# Tuning a minibinder against a bacterial DUF6036 domain-containing protein

Our target is a bacterial DUF6036 domain-containing protein.

Target sequence: MKLDKDFQDLLSVFNAHNVRYLVVGGMAFSFHAEPRGTKDADVWIEASRENGRAVYQALAEYGAPIAGIDPDEFLDGKTFFQFGVAPNRVDIMQAIEAVEFSEAWPRRQEGRSADGVSFHVISKEDLIVNKSAVGRLQDLADVERLRDFDD

Starting minibinder: MEELELEFETFRVSEEEDDDGVKRVRFMFEVRIDPDRIVEAELQYNLSTGSYILRLRSPDDDPDADMHDIGREIFDSLEDEFEEAIDEVLRRR

Computed backbone of the complex, before any changes:
């Protein structure tokens, strides 16, 4: 799976800091079904004190300008973070519809980029549940495509 | 949230330069998304690399807020305003 260099660098520091995260959204669709060009990445993190500290430390090492941000904002359920270098964006999500992180995490899949970077991906089954609950036309089309692909 | 009406309420811009000459612009602003709902926002932008971080904080009592969708809408709606403000800062130099 081909990923932008900046996103691969982020995933590498998340892995080095043992961040609990799941790639979701359009990149998860591309992992399970078929390549779909996207510059946006959706990363779902575990909203816990330990993981929030790990995320903060990883972003600081990555070089994100996070001075003045409280690590507890990564678990408060209220703070949205987006970062990147235009046109590429990474959204940090603390929750997604219809799926609980504690249940999705043990079902996670492992991806590997074309350049050899490993990453955690939401399972196909949980992605289907999530997209079905979101319910936009594209999401429902994605659900039908996902059902055509075996793990 | 099919449609958001976004309006800058407060806008503060600061500049920083570290010892290596890397310049950053920090935007502090409030965005009105309803008559009575204000989202506090901070954008930090690295002028040398073009990297940024956008931080949005919803009010405590907004159970319908999907900060993921709201954040994307805010950034997409205000990107031109951010670029114009950056250009104006650069012209003052």
């Amino acid at each position: 799976m081909k990923l932008d260099k900046d996103f691969q660098d982020l995933l590498s520091v998340f892995n080095a800091h043992n961040v609990r995260y799941l790639v979701v959204g359009g990149m998860a669709f591309s992992f399970h079904a078929e390549p779909r060009g996207t510059k946006d990445a959706d990363v779902w993190i575990e909203a816990s004190r330990e993981n929030g500290r790990a995320v903060y430390q990883a972003l600081a090492e990555y070089g994100a300008p996070i001075a003045g941000i409280d690590p507890d904002e990564f678990l408060d359920g209220k703070t949205f973070f987006q970062f990147g270098v235009a046109p590429n964006r990474v959204d940090i999500m603390q929750a997604i519809e219809a799926v609980e992180f504690s249940e999705a995490w043990p079902r996670r899949q492992e991806g590997r980029s074309a350049d050899g970077v490993s990453f955690h991906v939401i399972s196909k089954e949980d992605l289907i549940v999530n997209k079905s609950a979101v319910g936009r036309l594209q999401d429902l089309a994605d659900v039908e495509r996902l059902r055509d692909f075996d793990d | 949230m099919e449609e958001l009406e976004l309006e800058f309420e407060t806008f503060r811009v600061s500049e920083e330069e570290d010892d290596d000459g890397v310049k950053r612009v920090r935007f502090m602003f409030e965005v009105r998304i309803d008559p009575d709902r204000i989202v506090e926002a901070e954008l930090q932008y690295n002028l040398s690399t073009g990297s940024y971080i956008l931080r949005l904080r919803s009010p405590d009592d907004d159970p319908d807020a999907d900060m993921h969708d709201i954040g994307r809408e805010i950034f997409d709606s205000l990107e031109d305003e951010f670029e114009e403000a950056i250009d104006e800062v650069l012209r003052r130099r």

Every structure and effect on binding here is a model's prediction, presumably a reasonable guess, and none has been measured.

## Y52→S, I53→N, S58→N and R72→L

We begin with four binder mutations. On strand 5, Y52 hydrogen-bonds to target Q82 and lies against Q82, F83 and G84, while I53 nestles among target P65, I69, F81 and F83. In the following loop, S58 pairs its backbone with target K78. On helix 1, R72 forms salt bridges with target D42 and D91.

The mutant is predicted to be strongly deleterious, so the starting design remains the current lead. The model cannot place it reliably on the target. Putting small polar residues at 52 and 53 plausibly costs hydrophobic packing, but any of the four could contribute.

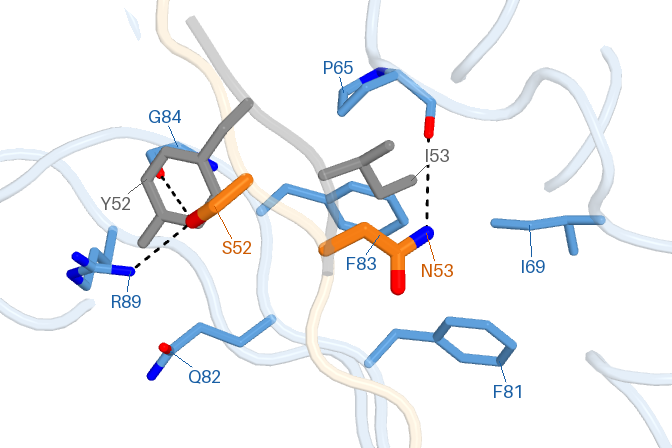
Y52→S and I53→N near target P65, I69 and F81 to G84, with old side chains in gray, new ones in orange and target residues in blue. These views use one predicted model apiece and draw its polar contacts as dashes; a bond that most other predictions lack is treated as absent in the text.

## Q44→N

Q44, on binder strand 4, touches target P65 and hydrogen-bonds to the backbone of target A67.

Shortening it is predicted to be neutral, and we keep the current lead. Asparagine still meets P65 but loses the hydrogen bond, while binder P63 settles against target G77. That bond seems dispensable here.

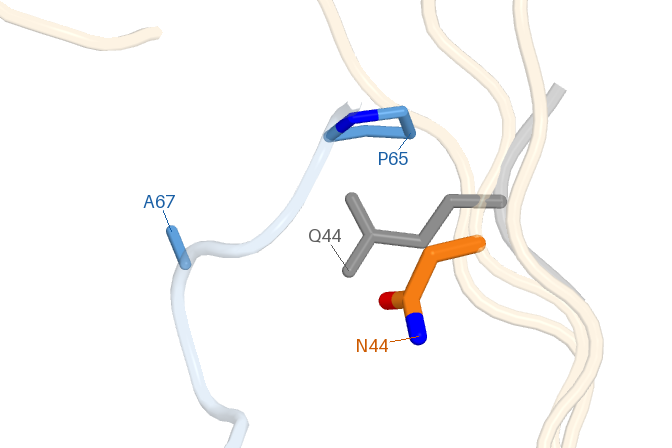
Q44→N beside target P65 and A67.

## G71→A

G71 sits in binder helix 1, only grazing target F80.

Predicted affinity increases, and this mutant becomes the current lead. The new methyl group rests on F80, although binder H68 loses its packing with target D91 and M93, and binder S58 its backbone bond to target K78. Alanine probably fills a small gap against the ring, and it generally stabilizes a helix better than glycine.

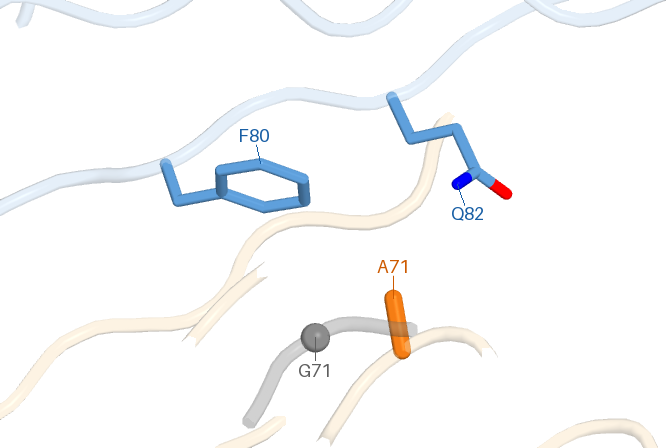
G71→A beside target F80 and Q82.

## R57→T

R57, on binder strand 5, began with salt bridges to target E73 and D76. In the current lead it merely brushes target D76, K78 and T79.

Predicted affinity is essentially unchanged, so arginine stays. Threonine leans on target K78, and binder S58 recovers its backbone bond there. A loosely engaged arginine apparently offers little to lose.

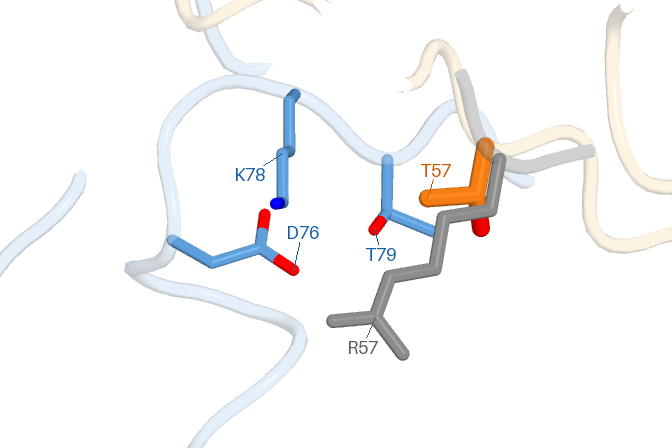
R57→T among target D76, K78 and T79.

## Y52→L and I53→V

Back along the binder strand, Y52 covers target Q82 to G84 and hydrogen-bonds to Q82, while I53 occupies the hydrophobic patch of target P65, I69, F81 and F83.

The pair is predicted to be deleterious and is dropped. L52 retains only the backbone bond to target G84, and V53 reaches only F83. Hydrophobic character alone seems insufficient: these smaller side chains cover less surface, though we cannot say which matters more.

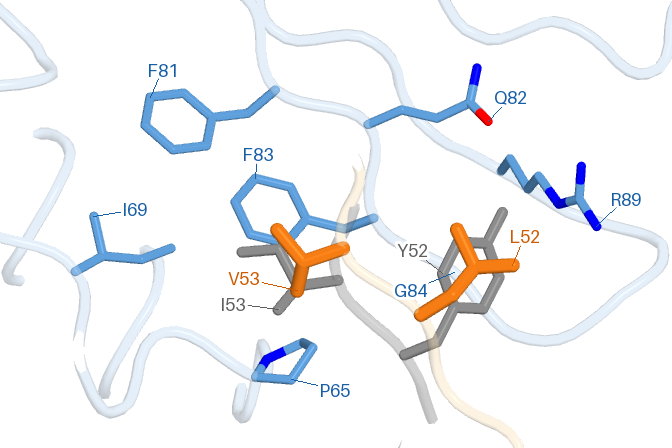
Y52→L and I53→V facing target P65, I69 and F81 to G84.

## Y52→F and L56→N

Here binder Y52 gives up its hydroxyl, a hydrogen-bonding group beside target Q82. Farther along the strand, L56 both pairs its backbone with target F80 and presses against that residue.

Predicted affinity decreases sharply, and the current lead stands. No trustworthy binding arrangement emerges. A polar asparagine is probably a poor neighbor for F80 and also favors strands less than leucine, but the missing hydroxyl may matter too.

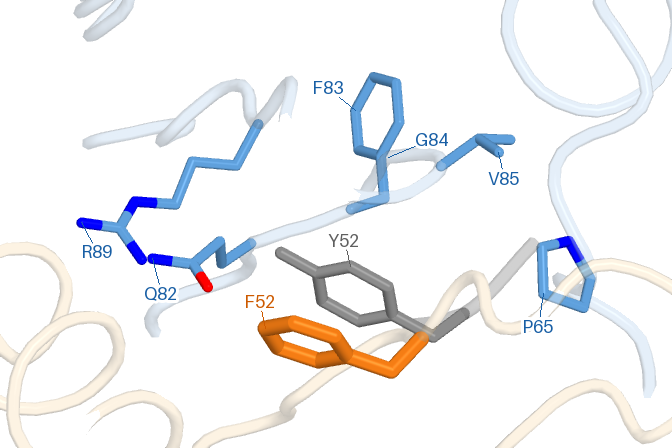
Y52→F, overlaid on the earlier design's pose, near target P65, Q82 to V85 and R89.

## I53→F, R57→K, M67→L and H68→A

On the binder strand, I53 contacts target P65, I69, F81 and F83, and R57 skims target D76, K78 and T79. On the helix, M67 lies against target F80, and H68 hydrogen-bonds to target D91.

Together these mutations are predicted to be beneficial, and all four enter the current lead. F53 spreads over target P65, I66, I69 and F81. K57 rests against target K78, where binder S58 adds packing and regains its backbone bond. L67 and A68 both meet F80, while binder Y52 slips off target F83.

A broad ring on the patch and compact nonpolar groups around F80 may outweigh the lost D91 bond, but no single mutation can claim the gain.

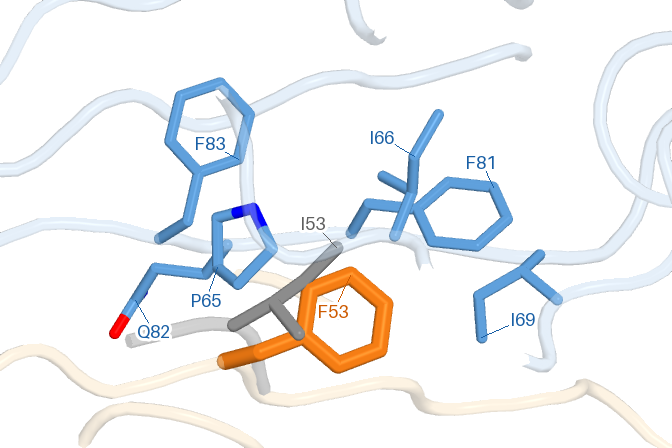
I53→F against target P65, I66, I69 and F81 to F83.

## R55→V, P63→F, A65→M and L67→I

Binder R55 stretches from strand 5 across target I69, T79 and F81 and forms a salt bridge with target E73. In the binder loop, P63 scarcely reaches target G77 and A95, and A65 has no lasting partner. Helix residue L67 touches target F80.

This set is predicted to be deleterious, and we leave it behind. V55 keeps only F81, I67 still meets F80, and neither enlarged loop residue finds a steady contact. Binder R24 and Q44 engage target P65, evidently without compensating. Losing arginine's reach and charge is a likely cause, though not an isolated one.

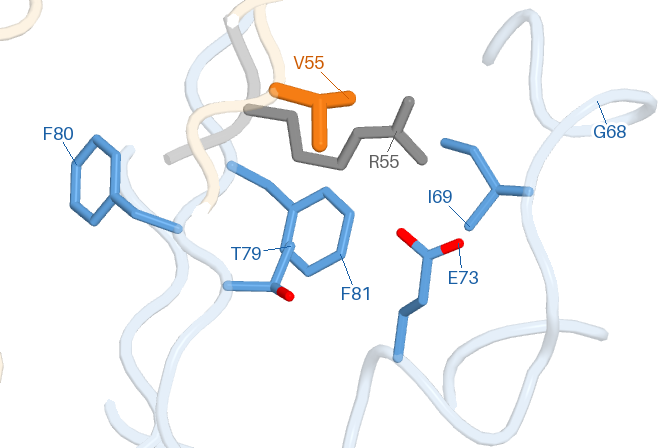
R55→V near target I69, E73, T79 and F81.

## K57→M

Binder K57 lies against target K78, near the acidic target residues E73 and D76.

This single mutation brings a large decrease in predicted affinity, so we retain lysine. Methionine shifts onto target T79, and binder S58 loses its packing with K78. Charge alone is an incomplete explanation, since uncharged threonine was tolerated in an earlier lead. Perhaps this polar neighborhood disfavors a long hydrophobic side chain, but the contacts do not explain so large a drop.

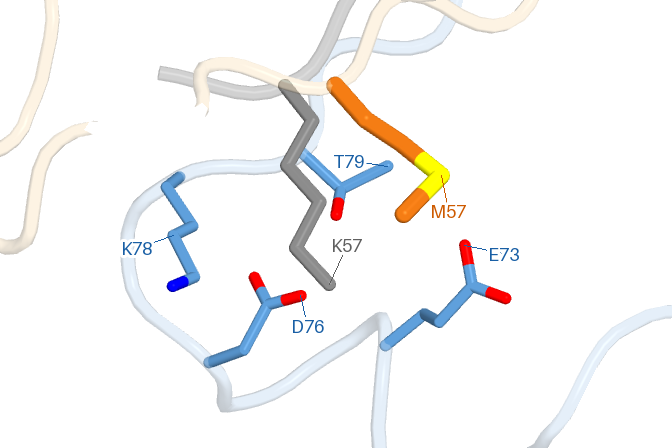
K57→M among target E73, D76, K78 and T79.

## S51→A and R55→H

Both sit on binder strand 5. S51 lightly touches target G84 and V85, and R55 spans target I69, T79 and F81 while pairing its charge with target E73.

The prediction is deleterious, and neither is kept. A51 is as marginal as serine. H55 still meets I69 and F81, but leaves T79 and swaps the salt bridge for a hydrogen bond. Added contacts from binder Q44 and Y52 do not rescue it. As with valine, the likely trouble is a shorter, largely uncharged residue facing E73.

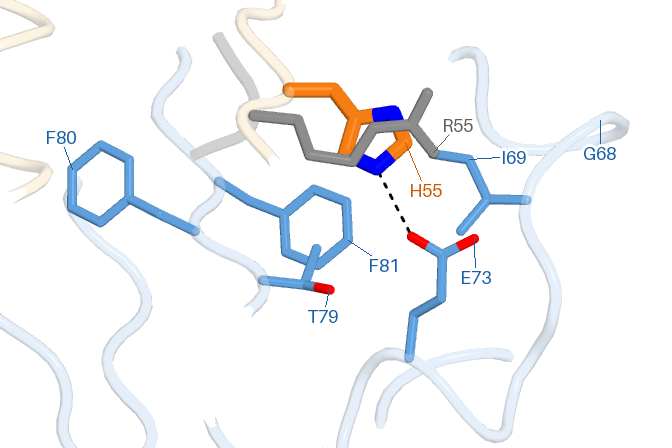
R55→H near target I69, E73, T79 and F81.

## Q44→N, revisited

We return to binder Q44, which in the current lead has no persistent contact with the target.

This time predicted affinity increases, and N44 is carried forward. Asparagine has no steady partner either, but the neighboring strand rearranges its contacts. Binder S51 meets target P65, Y52 hydrogen-bonds to target R89, and R55 bonds to the backbone of target G68. Meanwhile, binder F53 leaves target P65 and F81, and R55 leaves target I69.

The benefit looks indirect, and its cause is unclear. A mutation's predicted effect can evidently depend on the sequence around it.

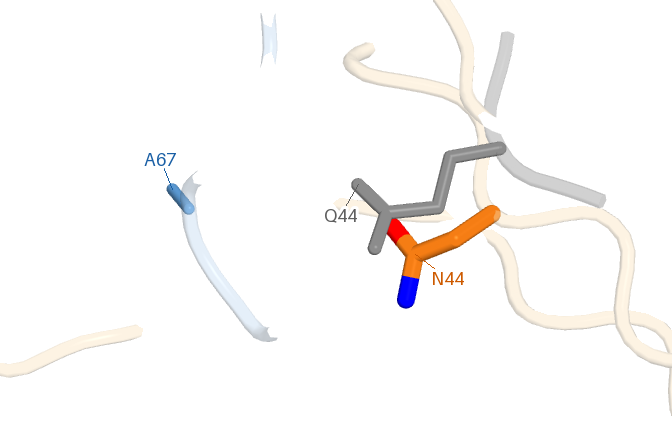
Q44→N near target A67.

## D69→Y and D87→E

Both lie in binder helix 1. D69 forms a salt bridge with target R136, while D87 makes no sustained target contact.

The double mutant is predicted to be beneficial and takes over as the current lead. Y69 lies against R136, E87 stays out of contact, and binder K57 gains a hydrogen bond to target T79. An aromatic face can suit arginine's flat, charged group, which makes tyrosine the likelier contributor. Glutamate could also help by favoring the helix.

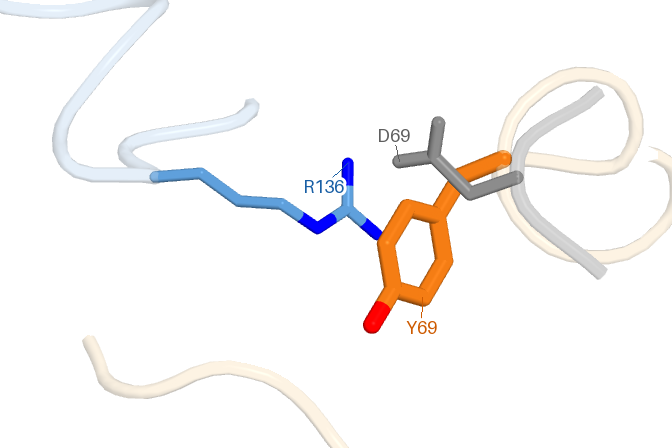
D69→Y beside target R136.

## R55→M, L56→F, D60→L and R72→L

On the binder strand, R55 salt-bridges target E73, touches target F81 and bonds to the target G68 backbone, while L56 pairs with and rests on target F80. Loop residue D60 salt-bridges target K78, and helix residue R72 now only grazes target D40.

Predicted affinity decreases steeply, and the current lead is unchanged. M55 packs against target E73, T79 and F81 but loses its polar bonds. F56 keeps leucine's contacts, L60 holds K78 only through its own backbone, and L72 just brushes target R136. Binder Y52 and S58 also lose hydrogen bonds. Extra packing probably cannot replace the charge pairing with E73 and K78, although the mutations cannot be separated.

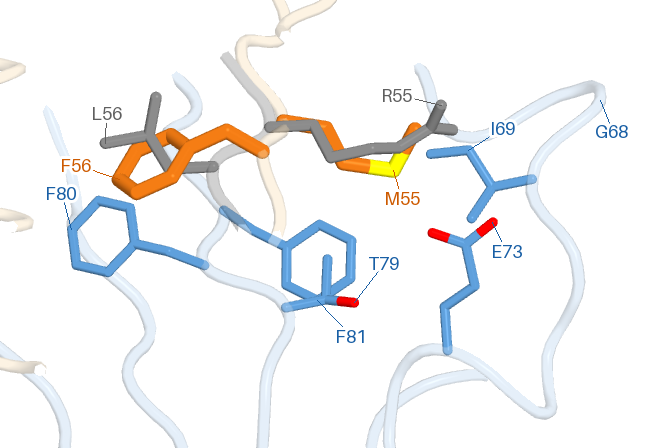
R55→M and L56→F near target G68, I69, E73 and T79 to F81.

## E42→R

Binder E42, on strand 4, has no stable target partner.

Reversing its charge is predicted to be deleterious, so glutamate remains. R42 hardly reaches target G68. Binder Y52 regains target F83, but binder R55 and K57 lose their hydrogen bonds to target G68 and T79. Another positive charge may unsettle these nearby basic side chains.

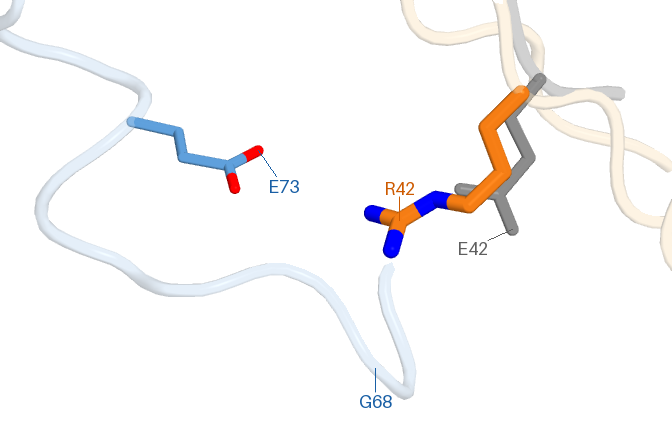
E42→R near target G68 and E73.

## A65→L

A65 sits in the binder loop before helix 1, without a regular target contact.

Leucine is predicted to be neutral and is not adopted. It finds no partner either, while binder R72 drifts near the like-charged target R136. Added bulk presumably has nothing to pack against here.

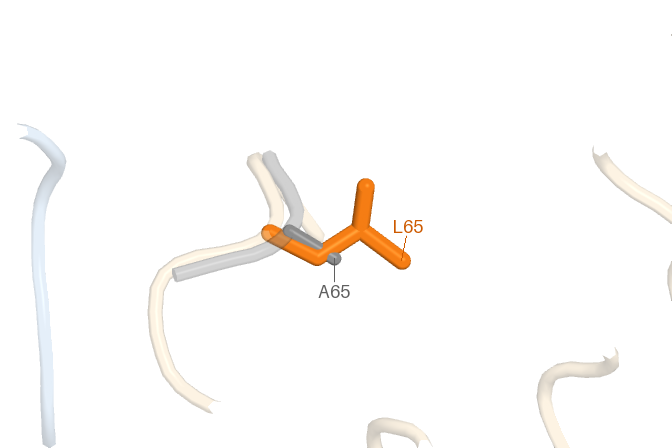
A65→L, with no target residue close enough to draw.

## V22→R and A65→L

Now the same loop mutation accompanies one on binder strand 3. Neither V22 nor A65 consistently touches the target.

Predicted affinity holds about steady, and we keep the current lead. Both replacements stay clear of the target, and binder R72 again approaches target R136. These positions seem peripheral to binding.

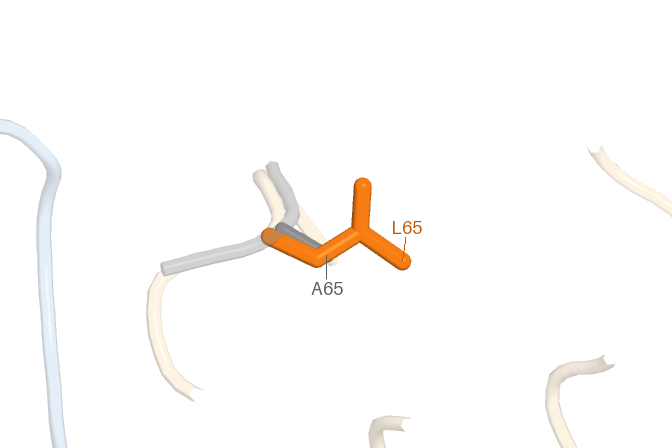
A65→L in the double mutant, with no target residue near enough to appear.

## The resulting design

The best design overall carries Q44→N, I53→F, R57→K, M67→L, H68→A, D69→Y, G71→A and D87→E. Its interface is modelled with confidence, and its predicted affinity is far higher than at the start.

Final sequence: MEELELEFETFRVSEEEDDDGVKRVRFMFEVRIDPDRIVEAELNYNLSTGSYFLRLKSPDDDPDADLAYIAREIFDSLEDEFEEAIEEVLRRR

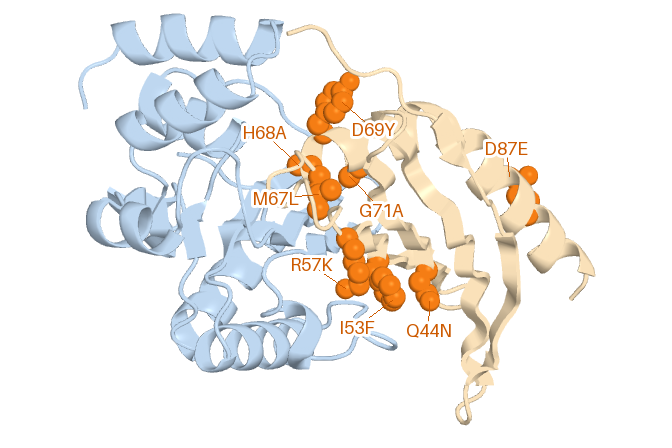
The final complex, with the target in pale blue, the binder in pale orange and side chains that differ from the start as orange spheres.

## What this target wants

The predictions favor a binder strand that pairs with the target's backbone, with binder positions 52, 54, 56 and 58 matched to target G84, Q82, F80 and K78. Along it, they favor tyrosine at 52 for target Q82 and R89, and a large hydrophobic residue such as phenylalanine at 53 for target I69 and F83.

Around target F80, they favor a nonpolar cluster: binder L56 and L67, with alanines at 68 and 71. Farther along the helix, binder F75 rests on target R89, and tyrosine at 69 appears to suit target R136.

The flanking charges should be complementary, with binder R55 facing target E73, K57 facing target E73 and D76, and D60 and D66 facing target K78 and R136, respectively.

The predictions argue most directly against methionine at binder position 57 and arginine at 42. With less certainty, because these mutations came in groups, they disfavor shrinking 52 and 53, making 56 polar, or removing the charges at 55 and 60. Extra bulk away from the target, as at 65, brings no predicted gain.